# Editing a minibinder against a Hint domain-containing protein

The target is a Hint domain-containing protein from Pseudomonadota.

Target sequence: MMIESLLSVETGLAAVEATAEAGLTVGTTVLTLEGDLPVQFLAPGDHVVTRSGAKILKSIKVSVMRDAGMIRVNASALGHDRPEADCFLAPGQKIMLRDWRARALYGQDVAMIEAQRLCDGDYIRFETVSEIRLFTLAFDGDEIIYANGMELHCAGAPVTA

Starting binder sequence: MSFYSSMSDEEIQELLENNSAEEMLEKMKEKGAITLEDALELLMELYDSSQGLFLEKENPSDEEIAEAHKFEVKLYRAILKYFSQ

Structure prediction before any mutation:
């Protein structure tokens, strides 16, 4: 039975580098001091609105992927107009939820949940995308940004070299 | 409808290598990008076409990907600046 060794998320024995890489896809709008901007047009130095105030984007890493497993989230799957339109998230992208899911699933008022854990096979589901760019935003510390109306986690830049 | 998407990868590569963001904006205006919406549509078409260049490369370097991103941001900003006046 080899299925358990392929389930790196659950078993702890990684299939490798699946890396909890988080990222936004082309067309995702990010709230900035200049308004909502598509993520593919952000650059270091832009002022992004976060839950802790406006923060300067320190870096943006662009990754190009083939046959990528992504999470398709239908419009309003996470609440009224969240997201406002269908979009993709990386499987490891953490989403801050403040609705019934946080209470029902985790016994908390607020929960940070990876997109892949929200899959219901219908409104939030895995989908293989043949070609895609992922944009990973980094700030001085962990921040929560507003993207497509969702509260999404961005990890702080590594402190080590 | 598909100006950049009808070009070969070699043509797209030469276009991107030989033109600044400002020169690309001028070319877009010559192709009939009269409104902000027209220019942004051409930008997205160019973006999609240039993505193929990276996917055909066996292993594009982080520097090549970052350089392409920087160029695309510069072009986007040039378009916004031109049409905001």
């Amino acid at each position: 039975m080899m299925i358990e060794s392929l389930l790196s998320v659950e078993t702890g024995l990684a299939a490798v580098e699946a890396t909890a890489e988080a990222g936004l896809t082309v067309g995702t709008t990010v709230l900035t001091l200049e308004g909502d901007l598509p993520v593919q047009f952000l650059a270091p130095g832009d002022h992004v609105v976060t839950r802790s105030g406006a923060k300067i984007l320190k870096s943006i890493k662009v990754s190009v992927m083939r046959d990528a497993g992504m999470i398709r989230v239908n419009a309003s799957a996470l609440g009224h107009d969240r997201p406002e339109a269908d979009c993709f998230l990386a499987p490891g992208q953490k989403i801050m939820l403040r609705d019934w899911r946080a209470r029902a699933l985790y016994g908390q008022d607020v929960a940070m949940i990876e997109a892949q854990r929200l899959c219901d096979g219908d409104y939030i589901r895995f989908e293989t995308v043949s070609e895609i760019r992922l944009f990973t935003l980094a700030f001085d510390g962990d921040e929560i940004i507003y993207a497509n109306g969702m509260e999404l986690h961005c990890a702080g830049a590594p402190v080590t070299a | 409808m598909s100006f950049y998407s009808s070009m070969s990868d070699e043509e797209i590569q030469e276009l991107l290598e030989n033109n600044s963001a400002e020169e690309m904006l001028e070319k877009m205006k010559e192709k009939g990008a009269i409104t902000l919406e027209d220019a942004l549509e051409l930008l997205m078409e160019l973006y999609d076409s240039s993505q193929g260049l990276f996917l055909e490369k066996e292993n594009p370097s982080d520097e090549e990907i970052a350089e392409a991103h920087k160029f695309e941001v510069k072009l986007y900003r040039a378009i916004l600046k031109y049409f905001s006046q």

Every structure and every effect on binding described here comes from computation, not from experiment.

## Trial 1: Y47S/L55K/E72A

If we introduce Y47S/L55K/E72A, should we expect the binder to improve?

Result: No, expect a decline. The edits remove an aromatic ring and replace a leucine with lysine in binder helix 3, and remove an acid from helix 4. Neither design has a reliable placement on the target, so contacts cannot explain the loss. The starting design remains the reference, the best design so far and the base for each new trial.

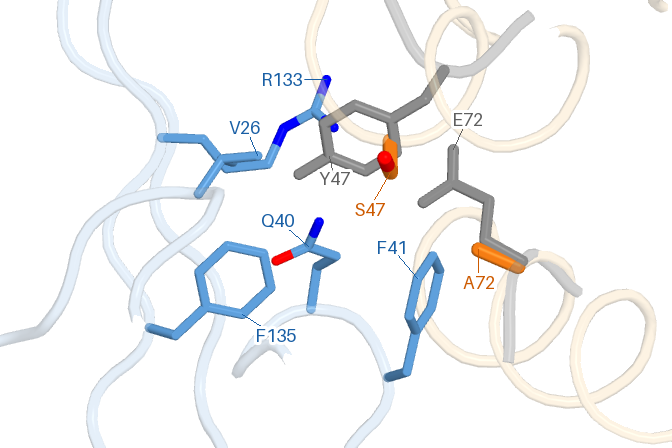
Binder edits Y47S and E72A are shown with target V26, Q40, F41, R133 and F135, with old side chains gray, new ones orange and target residues blue. Each close-up shows one of several predicted models, with close polar atoms joined by dashes; a bond that most other predictions lack is treated as absent in the text.

## Trial 2: H69W

Does H69W strengthen or weaken the modelled complex?

Result: It is predicted to weaken it. Tryptophan puts a larger, less polar ring system in binder helix 4, but the docking is uncertain before and after, leaving the cause open. The binder keeps H69.

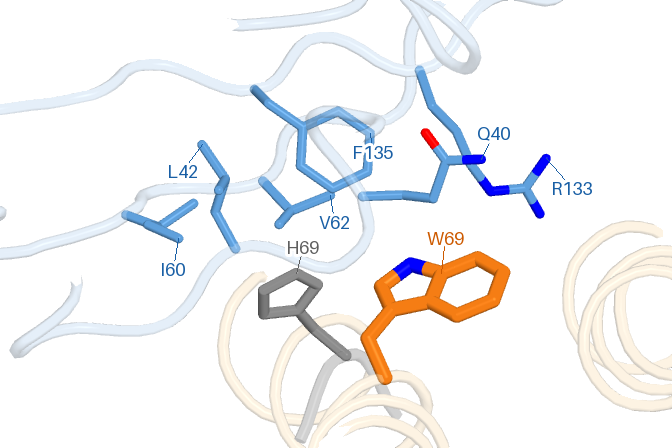
Binder edit H69W is shown with target Q40, L42, I60, V62, R133 and F135.

## Trial 3: M44E

M44E: good idea or bad idea for binding?

Result: Bad idea; predicted binding drops. A flexible hydrophobic side chain in binder helix 3 becomes a charged one. Neither version settles into a dependable pose that could explain the drop, and the edit is discarded.

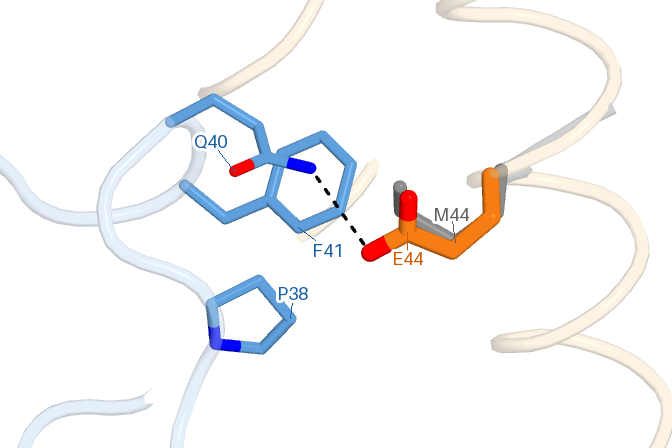
Binder edit M44E is shown with target P38, Q40 and F41, with the old binder overlaid on the new pose.

## Trial 4: H69F

Does the H69F variant represent an improvement in predicted binding?

Result: No, a predicted regression. Phenylalanine keeps a ring in binder helix 4 but lacks histidine's hydrogen-bonding nitrogens. Together with H69W, this suggests that a bigger, greasier ring is unhelpful here, though there is no trustworthy pose to confirm it. The reference stands.

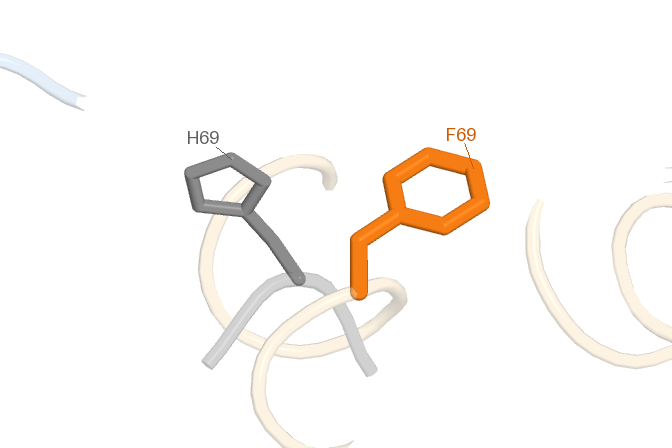
Binder edit H69F is shown with the old binder overlaid on the new pose and no target residue near enough to draw.

## Trial 5: F54Y/E56S/I65S

Should we expect F54Y/E56S/I65S to improve the binder?

Result: No, a decline is expected. Binder helix 3 gains a ring hydroxyl and trades an acid for serine, while helix 4 loses a branched hydrophobic side chain. The binding geometry stays unresolved, and no single edit can be blamed. None is kept.

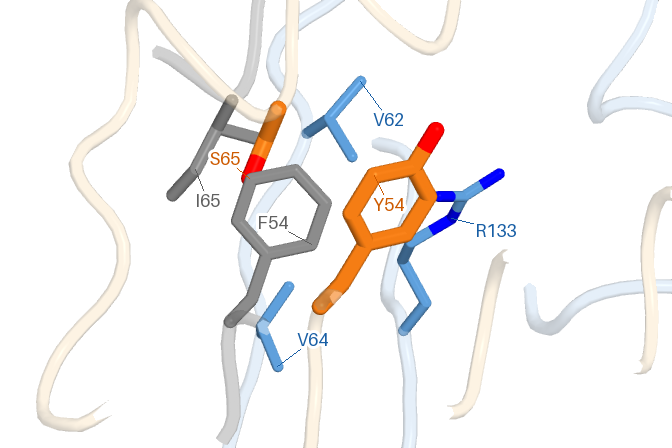
Binder edits F54Y and I65S are shown with target V62, V64 and R133.

## Trial 6: L43Y/K57D/Y76L

Does L43Y/K57D/Y76L make the modelled complex stronger or weaker?

Result: Weaker, by prediction. Leucine and tyrosine trade places between binder helices 3 and 4, and a loop charge flips from positive to negative. Neither design docks convincingly, so the reason is unknown. The starting design is still the reference.

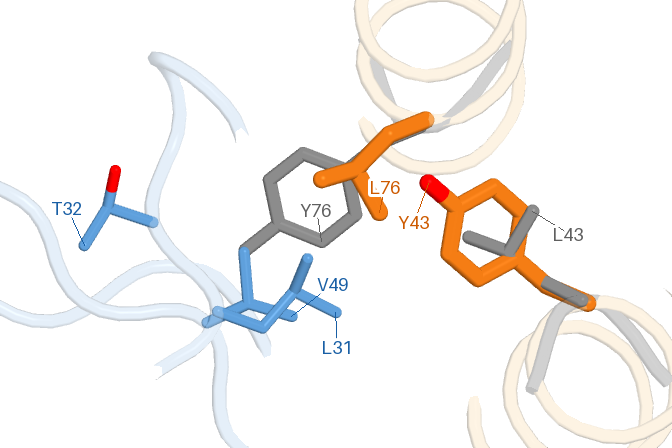
Binder edits Y76L and L43Y are shown with target L31, T32 and V49, with the old binder overlaid on the new pose.

## Trial 7: K57Q

Is K57Q a good idea or a bad idea for binding?

Result: Good idea; predicted affinity rises sharply. The binder now takes a well-defined pose, yet its Q57, in the loop between helices 3 and 4, makes no lasting contact with the target. Removing lysine's positive charge may relieve a repulsion. K57D also removes that charge without a gain, but its two companion edits cloud the comparison. The K57Q variant becomes the reference.

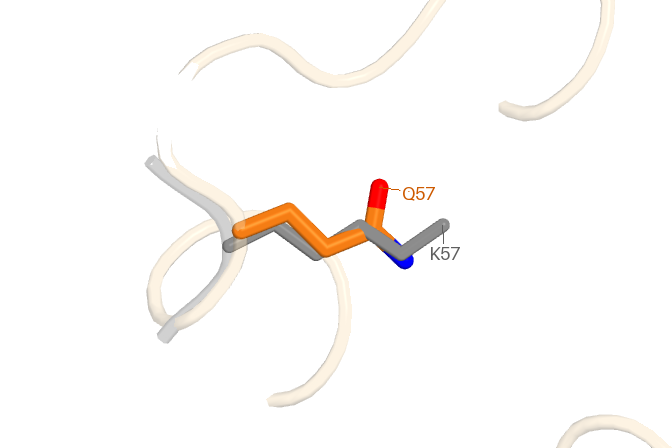
Binder edit K57Q is shown with no target residue near enough to draw.

## Trial 8: E72D

Is the E72D variant an improvement in modelled binding?

Result: No, it is computed to be a regression. In the reference, E72 in binder helix 4 forms a salt bridge with target R133. D72 instead rests against target F41. Hydrogen bonds from binder Y47 and S50 to R133 also disappear, although binder F54 now lies against that arginine. Aspartate has the same charge but is one carbon shorter, so reach probably matters. E72 stays.

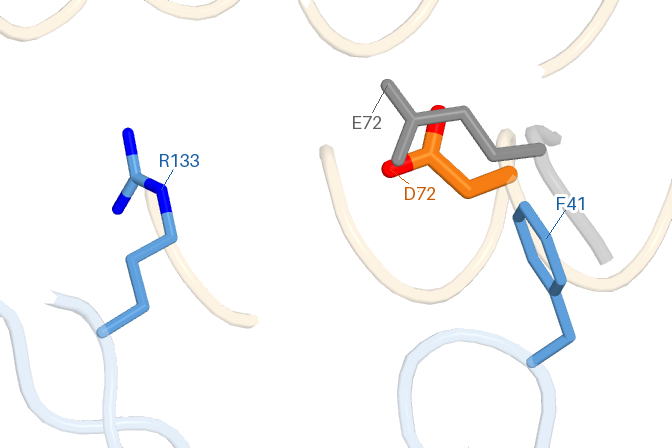
Binder edit E72D is shown with target F41 and R133.

## Trial 9: V73S

If we introduce V73S, should we expect a better binder?

Result: Yes, improvement is expected. V73 in binder helix 4 sits against target F41. Serine keeps that contact and adds a hydrogen bond to the F41 backbone. Binder R77 also bonds to that backbone and binder Y76 meets target P38, while binder Y47 loses a hydrogen bond to target R133. A small polar side chain seems to suit the accessible backbone of this target loop. V73S joins K57Q in the reference.

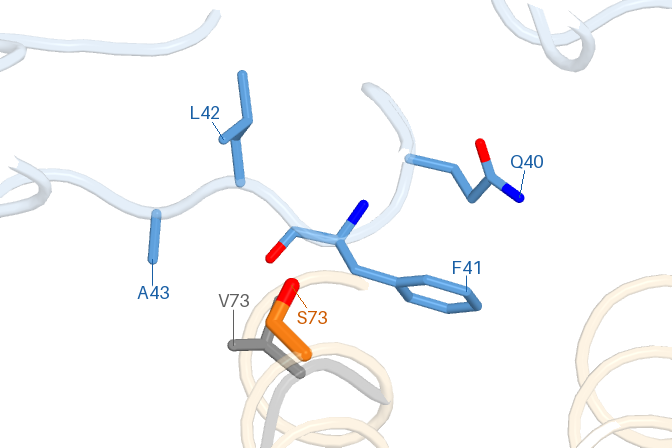
Binder edit V73S is shown with target Q40, F41, L42 and A43.

## Trial 10: I34T/Q57K/I65L

Does I34T/Q57K/I65L strengthen or weaken the predicted complex?

Result: It weakens the predicted complex greatly, and the binder loses its defined pose. In the reference, binder loop residues I34 and Q57 make no persistent target contact, while I65 in helix 4 lies against target V62 and V64. Q57K is the natural suspect because it undoes trial 7, but this trial cannot separate the three edits. The reference is unchanged.

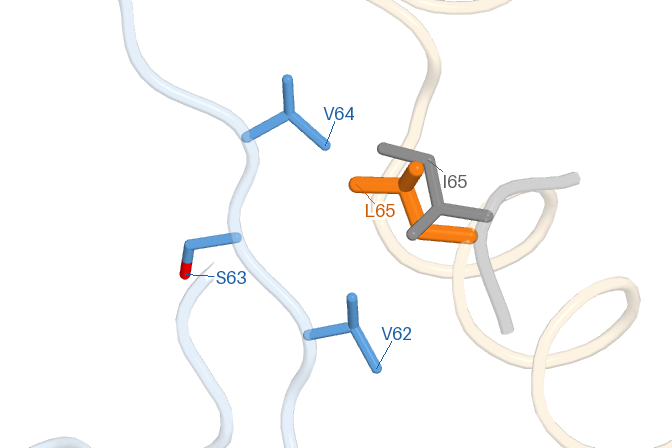
Binder edit I65L is shown with target V62, S63 and V64.

## Trial 11: I65L/R77K/A78L

I65L/R77K/A78L: good or bad for binding?

Result: Good; predicted affinity rises. All three edits lie in binder helix 4. L65 covers target V62 and V64 as isoleucine does, matching hydrophobic side chains to one another. K77 retains arginine's salt bridge to target D46, but both it and binder S73 give up their hydrogen bonds to the target F41 backbone. Binder position 78 has no stable contact either way.

These contacts do not explain the gain, and no one edit earns the credit. All three are carried into the reference.

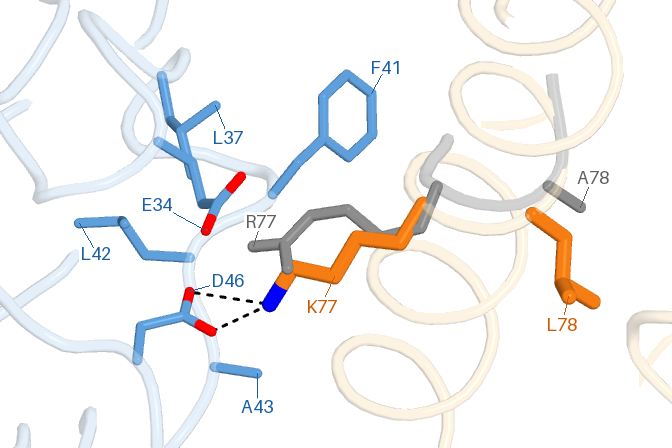
Binder edits R77K and A78L are shown with target E34, L37, F41, L42, A43 and D46.

## Trial 12: L55F

Does the L55F variant represent an improvement in computed binding?

Result: No, a large predicted regression. L55 in binder helix 3 nestles against target V64, R66 and E131. Phenylalanine keeps a backbone hydrogen bond with R66, but its packing moves from R66 to target I132.

Binder F54 and Q57 gain backbone hydrogen bonds with R66, and binder D62 pairs with target K61. However, binder Y47 and S50 lose hydrogen bonds to target R133, and Y47 leaves target F135. The larger ring plausibly shifts the helix, trading valuable contacts for poorer ones. L55 stays.

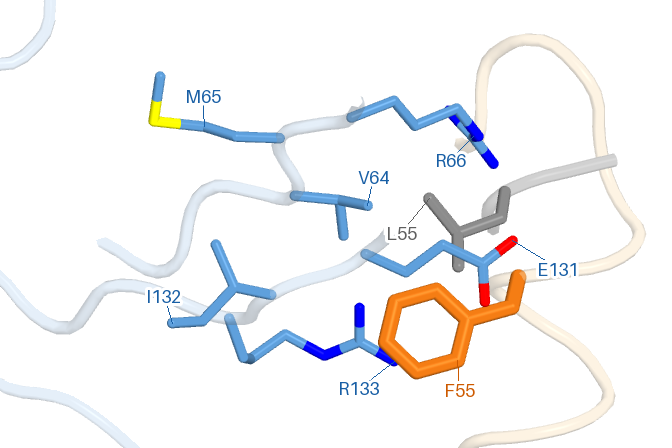
Binder edit L55F is shown with target V64, M65, R66, E131, I132 and R133.

## Trial 13: Q57K

If we introduce Q57K alone, should we expect the binder to improve?

Result: No, expect a steep decline. Where the binder's loop glutamine has no regular partner, lysine just grazes target R66. Binder F54 loses contact with target V64, and a new salt bridge from binder D62 to target K61 does not compensate. Repulsion between the lysine and R66 is a reasonable inference, consistent with trials 7 and 10. The reference keeps Q57.

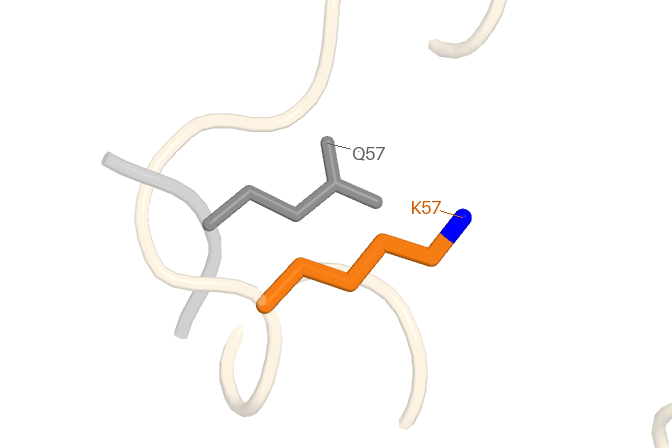
Binder edit Q57K is shown with no target residue near enough to draw.

## Trial 14: Q51S/L55F/Y76F

Does Q51S/L55F/Y76F strengthen or weaken the modelled complex?

Result: It is predicted to weaken it. In binder helix 3, S51 preserves glutamine's hydrogen bond to target R133, and F55 again exchanges packing with target R66 for I132. In helix 4, F76 keeps target P38 and F41 and adds L37. Binder Q57 and K77 gain hydrogen bonds with target R66 and F41, respectively.

As in trial 12, binder Y47 and S50 lose hydrogen bonds to R133, and Y47 parts from target F135, which points to L55F. The decline is smaller here, but neither companion edit is tested alone. None of the three is kept.

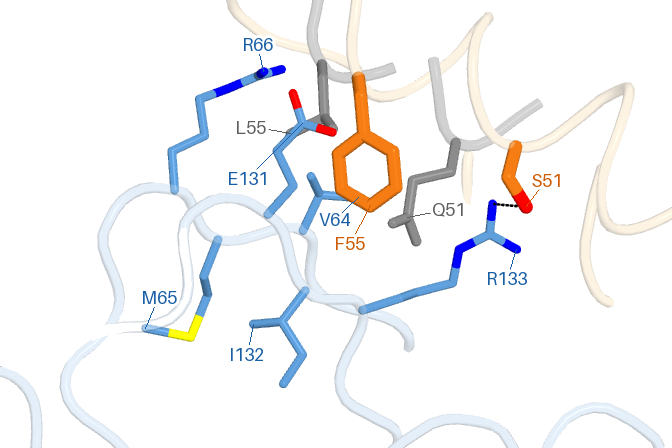
Binder edits L55F and Q51S are shown with target V64, M65, R66, E131, I132 and R133.

## Trial 15: Y4F/K29I/L80K

Y4F/K29I/L80K: good idea or bad idea for binding?

Result: Bad idea; predicted binding drops sharply, and the pose is no longer reliable. Binder Y4 in a loop, K29 in helix 2 and L80 in helix 4 have no sustained target contacts in the reference. The edits might disturb the binder's own fold, for example by putting a charge where leucine supports the helices, but the contacts give no answer. The edits are dropped.

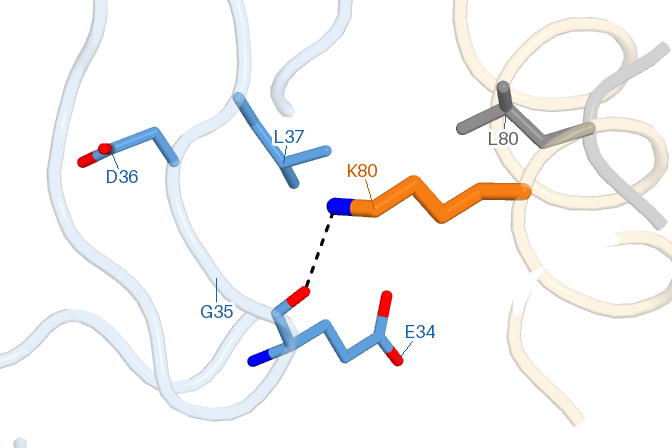
Binder edit L80K is shown with target E34, G35, D36 and L37.

## The final design

The best design is the reference from trial 11, carrying K57Q/I65L/V73S/R77K/A78L. It is predicted to bind far better than the starting design, with a confidently modelled interface.

Final binder sequence: MSFYSSMSDEEIQELLENNSAEEMLEKMKEKGAITLEDALELLMELYDSSQGLFLEQENPSDEELAEAHKFESKLYKLILKYFSQ

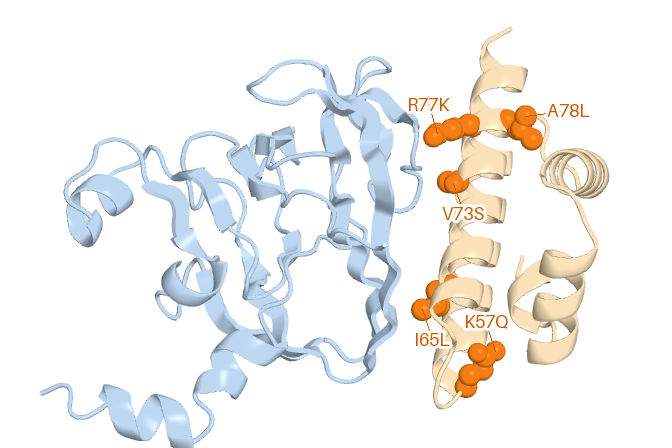
The whole final complex is shown with the target pale blue, the binder pale orange and the side chains that differ from the start as orange spheres.

## What this target wants from a binder

The predictions favor an interface carried by binder helices 3 and 4, with polar partners gathered around target R133. Binder E72 supplies an acid long enough for a salt bridge, while S50, Q51 and Y47 form hydrogen bonds. Binder Y47 also lies against target V26, Q40 and F135.

They favor hydrophobic cover for two patches. Binder L43, M44 and Y76 surround target F41, joined by a small serine at 73. Binder F54, L55 and L65 cover target V64, with L65 also reaching V62. Binder H69 combines packing with hydrogen bonds to the backbone of target Q40 and L42, a job suited to a polar ring, and a positive side chain at binder position 77 pairs with target D46.

In the binder's loop, the predictions favor neutral glutamine at 57 and strongly disfavor lysine, which approaches target R66. They also argue against a shorter acid at binder position 72 and a bulky ring at 55, both of which cost contacts with target R133.